Engineer: The target is pyrroline-5-carboxylate reductase from Actinomycetes: MSGTIGFIGVGEIAAAMIEGLASAEEPPESLVLSPRGRNNVTSLAQRFPGLVTVAADNQAVADAADTIIVAVLPEQVAEVLEPVAFRDAHVLISALAGVTIAEVRAAVGVDVPVIRAIPMPPVRNRAVATVVTPQHPTATAIFDVLGGTLPVADEAALSVFSSVTGAVSGYLKYLAVVCSWAESQGVPREDAERFLRDLFAGLSPAIKDTNTPMEQVVSDHETPGGLNEQLRTTFFEETGTASLQKALDELHARVTGS

The starting nanobody, numbered sequentially along its chain, is: QVQLVESGGGLVQAGGSLRLSCAASGSTSKIFVNGWYRQAPGKERELVAAIGVRKGKAYYADSVKGRFTISRDNAKNTVYLQMNSLKPEDTAVYYCAALLKGERYRYWGQGTQVTVSS

The two are predicted to dock like this:
Amino acid sequence: MSGTIGFIGVGEIAAAMIEGLASAEEPPESLVLSPRGRNNVTSLAQRFPGLVTVAADNQAVADAADTIIVAVLPEQVAEVLEPVAFRDAHVLISALAGVTIAEVRAAVGVDVPVIRAIPMPPVRNRAVATVVTPQHPTATAIFDVLGGTLPVADEAALSVFSSVTGAVSGYLKYLAVVCSWAESQGVPREDAERFLRDLFAGLSPAIKDTNTPMEQVVSDHETPGGLNEQLRTTFFEETGTASLQKALDELHARVTGS
Amino acid sequence: QVQLVESGGGLVQAGGSLRLSCAASGSTSKIFVNGWYRQAPGKERELVAAIGVRKGKAYYADSVKGRFTISRDNAKNTVYLQMNSLKPEDTAVYYCAALLKGERYRYWGQGTQVTVSS
Repeated sequence: MSGTIGFIGVGEIAAAMIEGLASAEEPPESLVLSPRGRNNVTSLAQRFPGLVTVAADNQAVADAADTIIVAVLPEQVAEVLEPVAFRDAHVLISALAGVTIAEVRAAVGVDVPVIRAIPMPPVRNRAVATVVTPQHPTATAIFDVLGGTLPVADEAALSVFSSVTGAVSGYLKYLAVVCSWAESQGVPREDAERFLRDLFAGLSPAIKDTNTPMEQVVSDHETPGGLNEQLRTTFFEETGTASLQKALDELHARVTGS
Repeated sequence: QVQLVESGGGLVQAGGSLRLSCAASGSTSKIFVNGWYRQAPGKERELVAAIGVRKGKAYYADSVKGRFTISRDNAKNTVYLQMNSLKPEDTAVYYCAALLKGERYRYWGQGTQVTVSS
């Protein structure tokens, strides 16, 4: 890919995107970072000299690039966007949780394209598609390098995907609970963690097989009357499914502001 | 800490007009964006229009462009939604919203019903 990409906000997800872009076969010509996010900014500039540069402020980022990725916290929107004079040539990619396209445009006060995106940490390794709305060539060019682009119809659809992303740490916590149980049975914690990390990482090819529906993947990893079937049935069919669905409903209400 | 109070909703025939008002009180100097949202029965709340307080620039959902106008009276801390050429699909509860500097979540009004009969 060519050109300069500016980043306003260099938290963990922006750092993952920058790493994915900088290590790609065809990286952008330049990555210009706002100065905030001191640890990430310093680390990235040291790791990718000549490609990553640190701007003096957010205006300098906007001056250096036509494509601007905004990855600050929602409460920082006024502080970081209102002082910046954006140009008609700018395209903004917003990774702001819960801030609509119209609200971003109202805050910036210039009629420029605004694309909402939900990048996830595996973009660091260019290994996950990023949900975007609306579809736009600038966002596609960036996110295809980072693992793919999944355009969705509108901000309502994006909110559903935003809610789904909340499942990531819950899945990891499930593994941690199994490790804690094994430890309570006398297994050294380090051994339980090594075993489970290897076991679940080994499932990646089955999970990635888009020709197999997810429910089929579940049944393919069970035998009738076996241990996997027993644990799944006991956990999910008694309370687990309902509890997860309720938690997702509550998260979705939060994401949509209702 | 702001409170938002909507008014101006009601019943109107298709093709008609309504003007919604939203008066803000409290820490109103922290408001940097006002918006109007709507929620029809069984649907998610959706943005209709937004306006920046400092620059006064307005942005609209595609479904209402050319028919609705958002505006703000800074002296009265009041935001308006002029709704023209109303259609039955505009029927919804309309909510006023405010984004405040340094705060993560929007403040919401209680909503005002708009019903467009065919």

Analyst: Every structure and outcome here is a model's prediction, not a measurement.

Engineer: What does the first trial, binder Glu103 to Asp in CDR3, do?

Analyst: It scores far below the starting design. Either side chain only grazes target Pro74 and Glu75, so the local contacts don't explain the drop. Elsewhere, binder Arg45 loses its hydrogen bond to the target's Gly257 backbone, and binder Leu47 comes away from target Thr100 and Glu103.

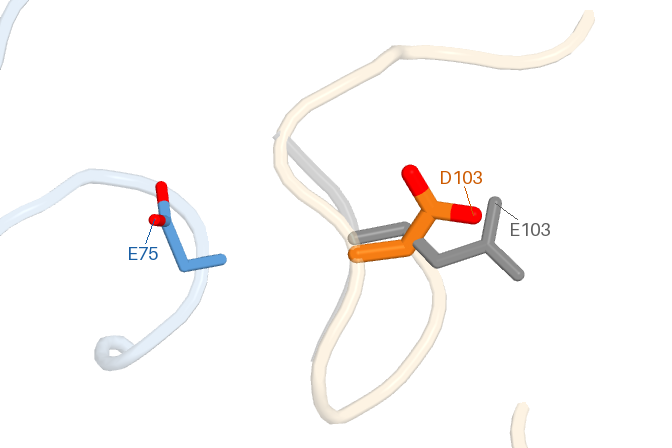
Binder Glu103 to Asp beside target Glu75, with the old side chain gray, the new one orange and the target blue. These views use one predicted model apiece and draw its polar contacts as dashes; the text counts only contacts that most of the models share.

Engineer: What about Phe32 to Tyr in CDR1, Arg54 to Lys in CDR2 and Arg106 to Val in CDR3, together?

Analyst: Predicted binding is far weaker, and the model cannot place this binder reliably. Valine could not keep Arg106's salt bridge to target Glu103, which may matter, but this trial cannot separate the mutations.

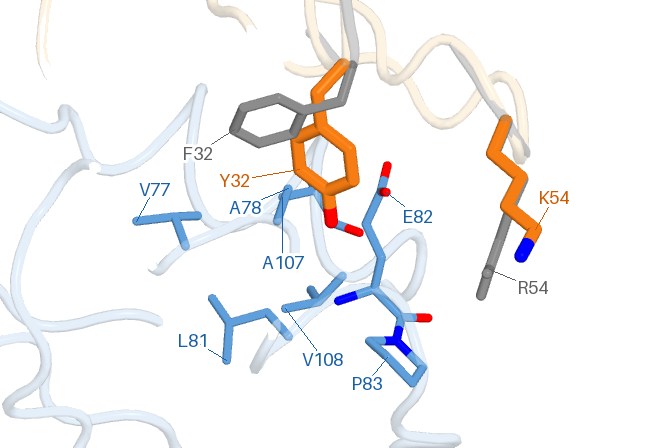
Binder Phe32 to Tyr and Arg54 to Lys, laid onto the earlier pose near target Val77, Ala78, Glu82 and Ala107.

Engineer: And Phe32 to Tyr alone?

Analyst: That scores above the start and becomes the best design so far. Both rings rest against target Val77, Ala78, Glu82 and Ala107. The hydroxyl may suit the polar edge of this largely hydrophobic patch, though it forms no predicted hydrogen bond.

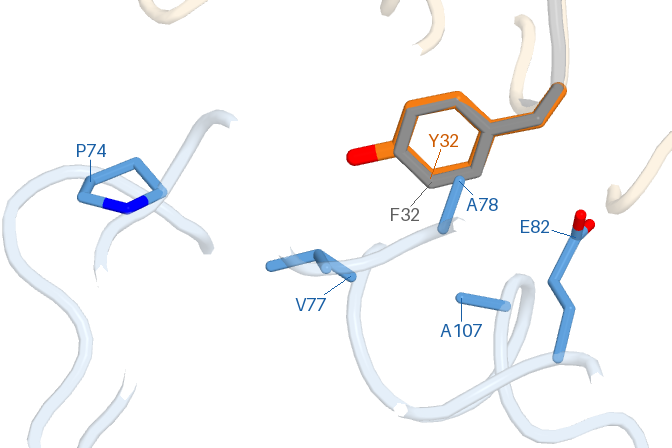
Binder Phe32 to Tyr among target Val77, Ala78, Glu82 and Ala107.

Engineer: With Tyr32 in place, how does Lys57 to Tyr in CDR2 fare?

Analyst: It is predicted to be harmful, so lysine stays. Lysine touches target Gly109, while tyrosine also reaches Arg105, Val110 and Asp111, hydrogen bonding to the aspartate. However, binder Tyr59 loses contact with target Ala106 and its bond to the Val110 backbone, so the new contacts may come at a neighbor's expense.

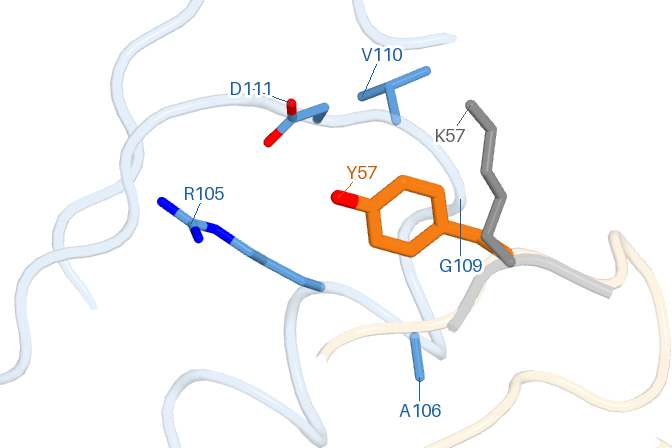
Binder Lys57 to Tyr near target Arg105, Gly109, Val110 and Asp111.

Engineer: What happens with Leu99 to Val in CDR3?

Analyst: The variant scores below the best design so far. Valine still lies against target Glu103, but binder Tyr37 loses its hydrogen bond to that glutamate, and CDR1 loses some packing. A shorter, beta-branched side chain may support the surrounding interface less well.

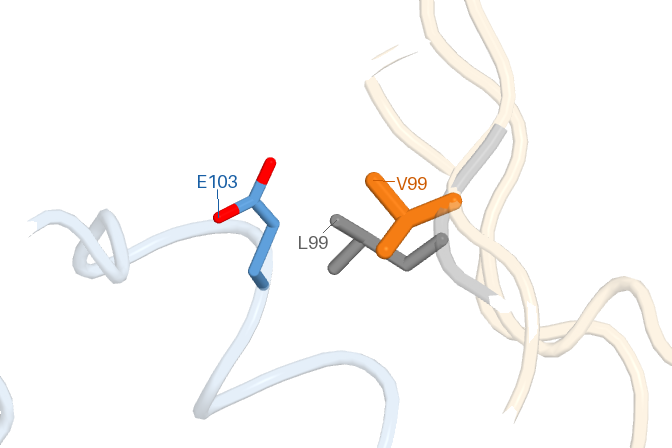
Binder Leu99 to Val beside target Glu103.

Engineer: And Leu99 to Asn?

Analyst: By the model, that is far less likely to bind, and leucine is kept. Asparagine hardly meets target Glu103, where leucine fits closely, and binder Tyr32 loses contact with target Glu82. Polarity without reach seems a poor trade here.

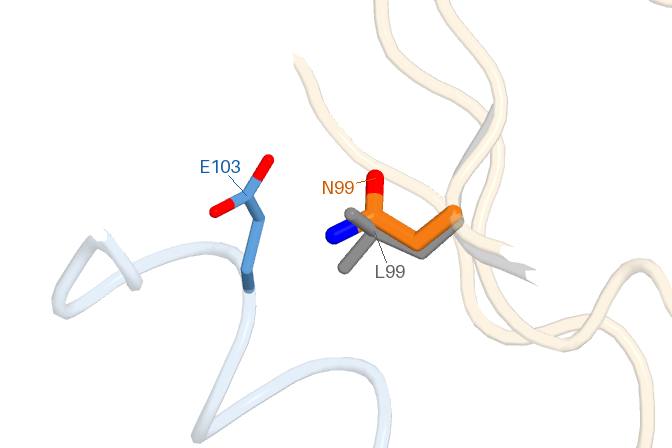
Binder Leu99 to Asn beside target Glu103.

Engineer: How about Tyr59 to Ile in CDR2?

Analyst: Predicted binding is stronger, so Ile59 joins Tyr32. Isoleucine gives up tyrosine's hydrogen bonds to the backbone of target Arg105 and Val110, but keeps the packing against Ala102, Arg105 and Ala106 and adds Asp111. Binder Lys57 also gains contact with target Val110 and Asp111, perhaps because its smaller neighbor leaves room.

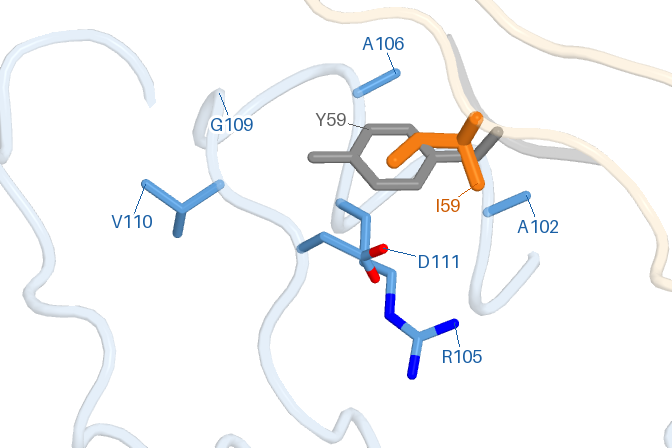
Binder Tyr59 to Ile with target Ala102, Arg105, Ala106 and Asp111.

Engineer: What does Lys57 to Tyr do alongside Ile59?

Analyst: It scores far below the best design so far and is dropped. Tyrosine covers the same target residues as lysine, Gly109 through Asp111, and adds hydrogen bonds to Asp111, so the contacts don't explain the result. With Tyr59 gone, disturbing it cannot be the general cause. Losing a positive charge near the aspartate would fit both trials.

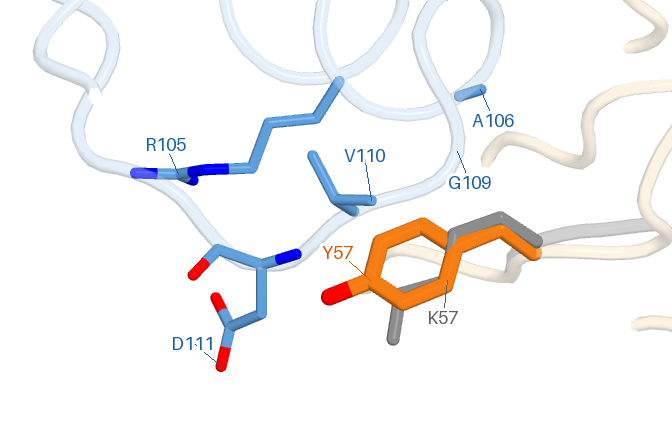
Binder Lys57 to Tyr beside target Gly109, Val110 and Asp111.

Engineer: Suppose Tyr32 to Trp and Ile59 to Tyr come with Lys101 to Thr in CDR3?

Analyst: The combination is predicted to be very harmful. Tryptophan trades target Glu82 for Glu103, position 59 loses target Ala106 and Asp111, and threonine only skims target Ala78, where lysine rested. Undoing Ile59 plausibly contributes, though no mutation is isolated.

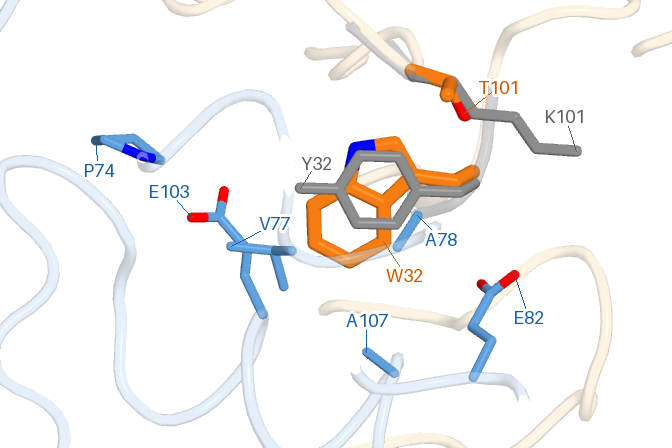
Binder Tyr32 to Trp and Lys101 to Thr near target Val77, Ala78, Glu103 and Ala107.

Engineer: What about Ala50 to Ile in CDR2?

Analyst: It is predicted to be harmless, scoring about the same, and alanine stays. Isoleucine keeps contact with target Ala102 and adds Glu103, while binder Val33 and Leu47 lose packing. The gains and losses may simply cancel.

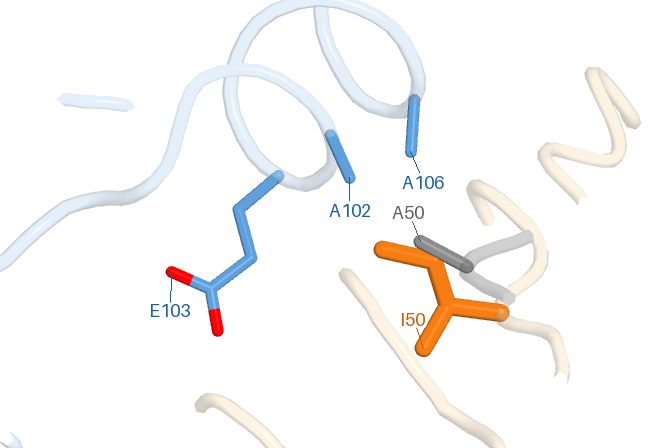
Binder Ala50 to Ile with target Ala102, Glu103 and Ala106.

Engineer: How do Tyr32 to Trp, Arg54 to Leu and Leu99 to Arg fare together?

Analyst: They are predicted to be helpful, and all three carry forward. Arg99 retains leucine's packing against target Glu103, adding a salt bridge to it and a hydrogen bond to the target's Gly98 backbone. Trp32 also reaches target Glu103, leaving Glu82, while Leu54 touches Glu82 without arginine's hydrogen bond to its backbone. Pairing Arg99 with an acid is a plausible benefit, but the credit belongs to the set.

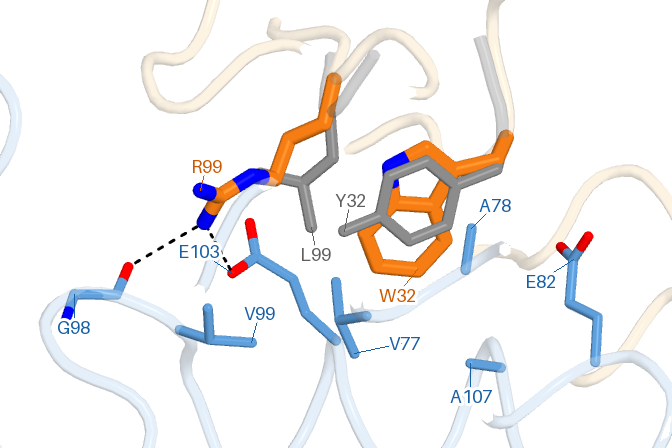
Binder Tyr32 to Trp and Leu99 to Arg with target Val77, Ala78, Gly98, Glu103 and Ala107.

Engineer: From there, what about Ile51 to Met in CDR2, with Arg99 to Trp and Arg106 to His?

Analyst: The model finds binding far less likely and settles on no trustworthy arrangement. Ile51 only brushed target Ala106, whereas both arginines bonded to target Glu103 and the Gly98 backbone. Removing their charges is the likelier cause, though that is an inference.

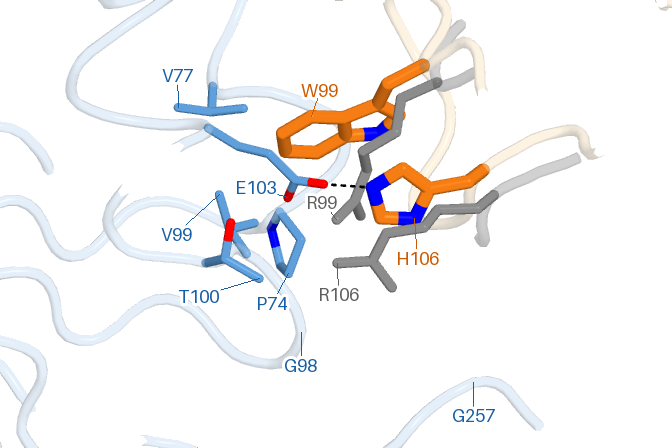
Binder Arg106 to His and Arg99 to Trp near target Gly98, Val99, Thr100 and Glu103.

Engineer: And Gly52 to Ser in CDR2, with Tyr105 to Trp and Arg106 to Pro in CDR3?

Analyst: Predicted binding is weaker, so none is kept. Ser52 gains a hydrogen bond to the target's Ala106 backbone, and Trp105 settles against target Arg254 and Val255, where tyrosine made little contact. Proline, though, loses arginine's bonds to target Gly98 and Glu103, which may outweigh those gains.

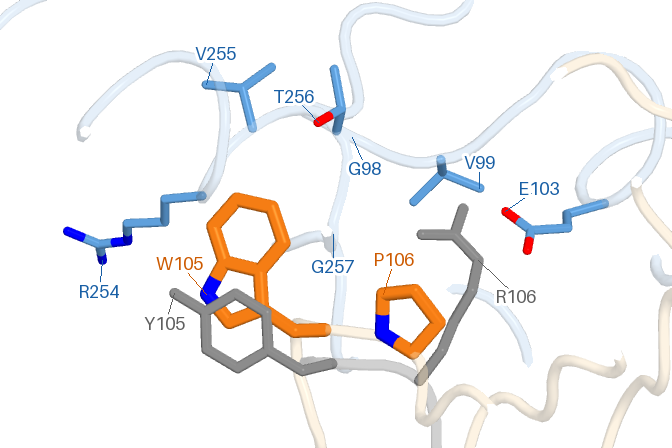
Binder Arg106 to Pro and Tyr105 to Trp with target Gly98, Glu103, Arg254 and Val255.

Engineer: What does Arg106 to Asp do by itself?

Analyst: It scores far below the best design so far. Aspartate makes no lasting contact, forfeiting the bonds to target Gly98 and Glu103, and binder Trp108 loses its hydrogen bond to the target's Gly257 backbone. A short acid probably lacks the reach and is repelled by the glutamate.

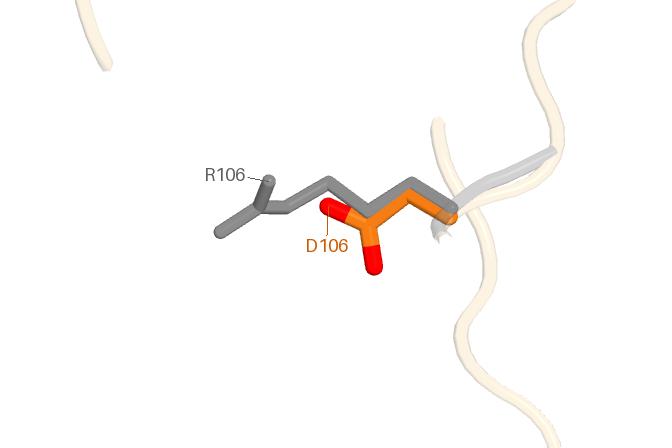
Binder Arg106 to Asp, with the old binder laid onto the new pose and no target residue near enough to draw.

Engineer: How about Leu54 to Tyr and Arg99 to Val, with Gly102 to Asn in CDR3?

Analyst: Together they make predicted binding far weaker. Tyr54 still touches target Glu82, but Val99 loses the bonds to target Gly98 and Glu103. Asn102 loses glycine's backbone-to-backbone hydrogen bond with target Glu75, perhaps because that geometry needs glycine's flexibility. Either loss could contribute.

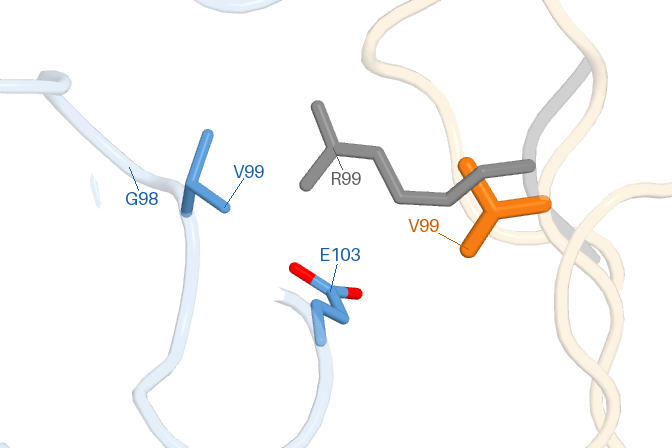
Binder Arg99 to Val near target Gly98, Val99 and Glu103.

Engineer: Which design comes out best overall?

Analyst: The one carrying Phe32 to Trp, Arg54 to Leu, Tyr59 to Ile and Leu99 to Arg, which scores far above the start: QVQLVESGGGLVQAGGSLRLSCAASGSTSKIWVNGWYRQAPGKERELVAAIGVLKGKAIYADSVKGRFTISRDNAKNTVYLQMNSLKPEDTAVYYCAARLKGERYRYWGQGTQVTVSS

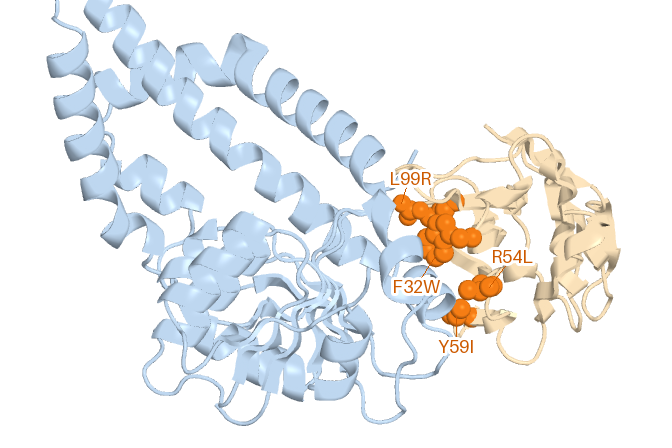
The whole final complex, with the target pale blue, the binder pale orange and side chains that differ from the start as orange spheres.

Engineer: So what does this target want from a binder?

Analyst: The predictions favor long, positive side chains facing its acids: binder Arg99 and Arg106 at target Glu103 and the Gly98 backbone, and binder Lys57 at target Asp111. They also favor an aromatic ring at binder position 32, over target Val77, Ala78 and Ala107, and a compact hydrophobic residue at 59, against target Ala102, Arg105 and Ala106. Trp32, Leu54 and Arg99 are supported only as a group. Binder Lys55, Gly102 and Trp108 hydrogen bond to the target's backbone, though none is tested alone.

The predictions argue against tyrosine at binder position 57, short side chains at 99, aspartate at 103 and replacing Arg106. Extra contacts alone are a poor guide, especially when they cost a well-placed charge.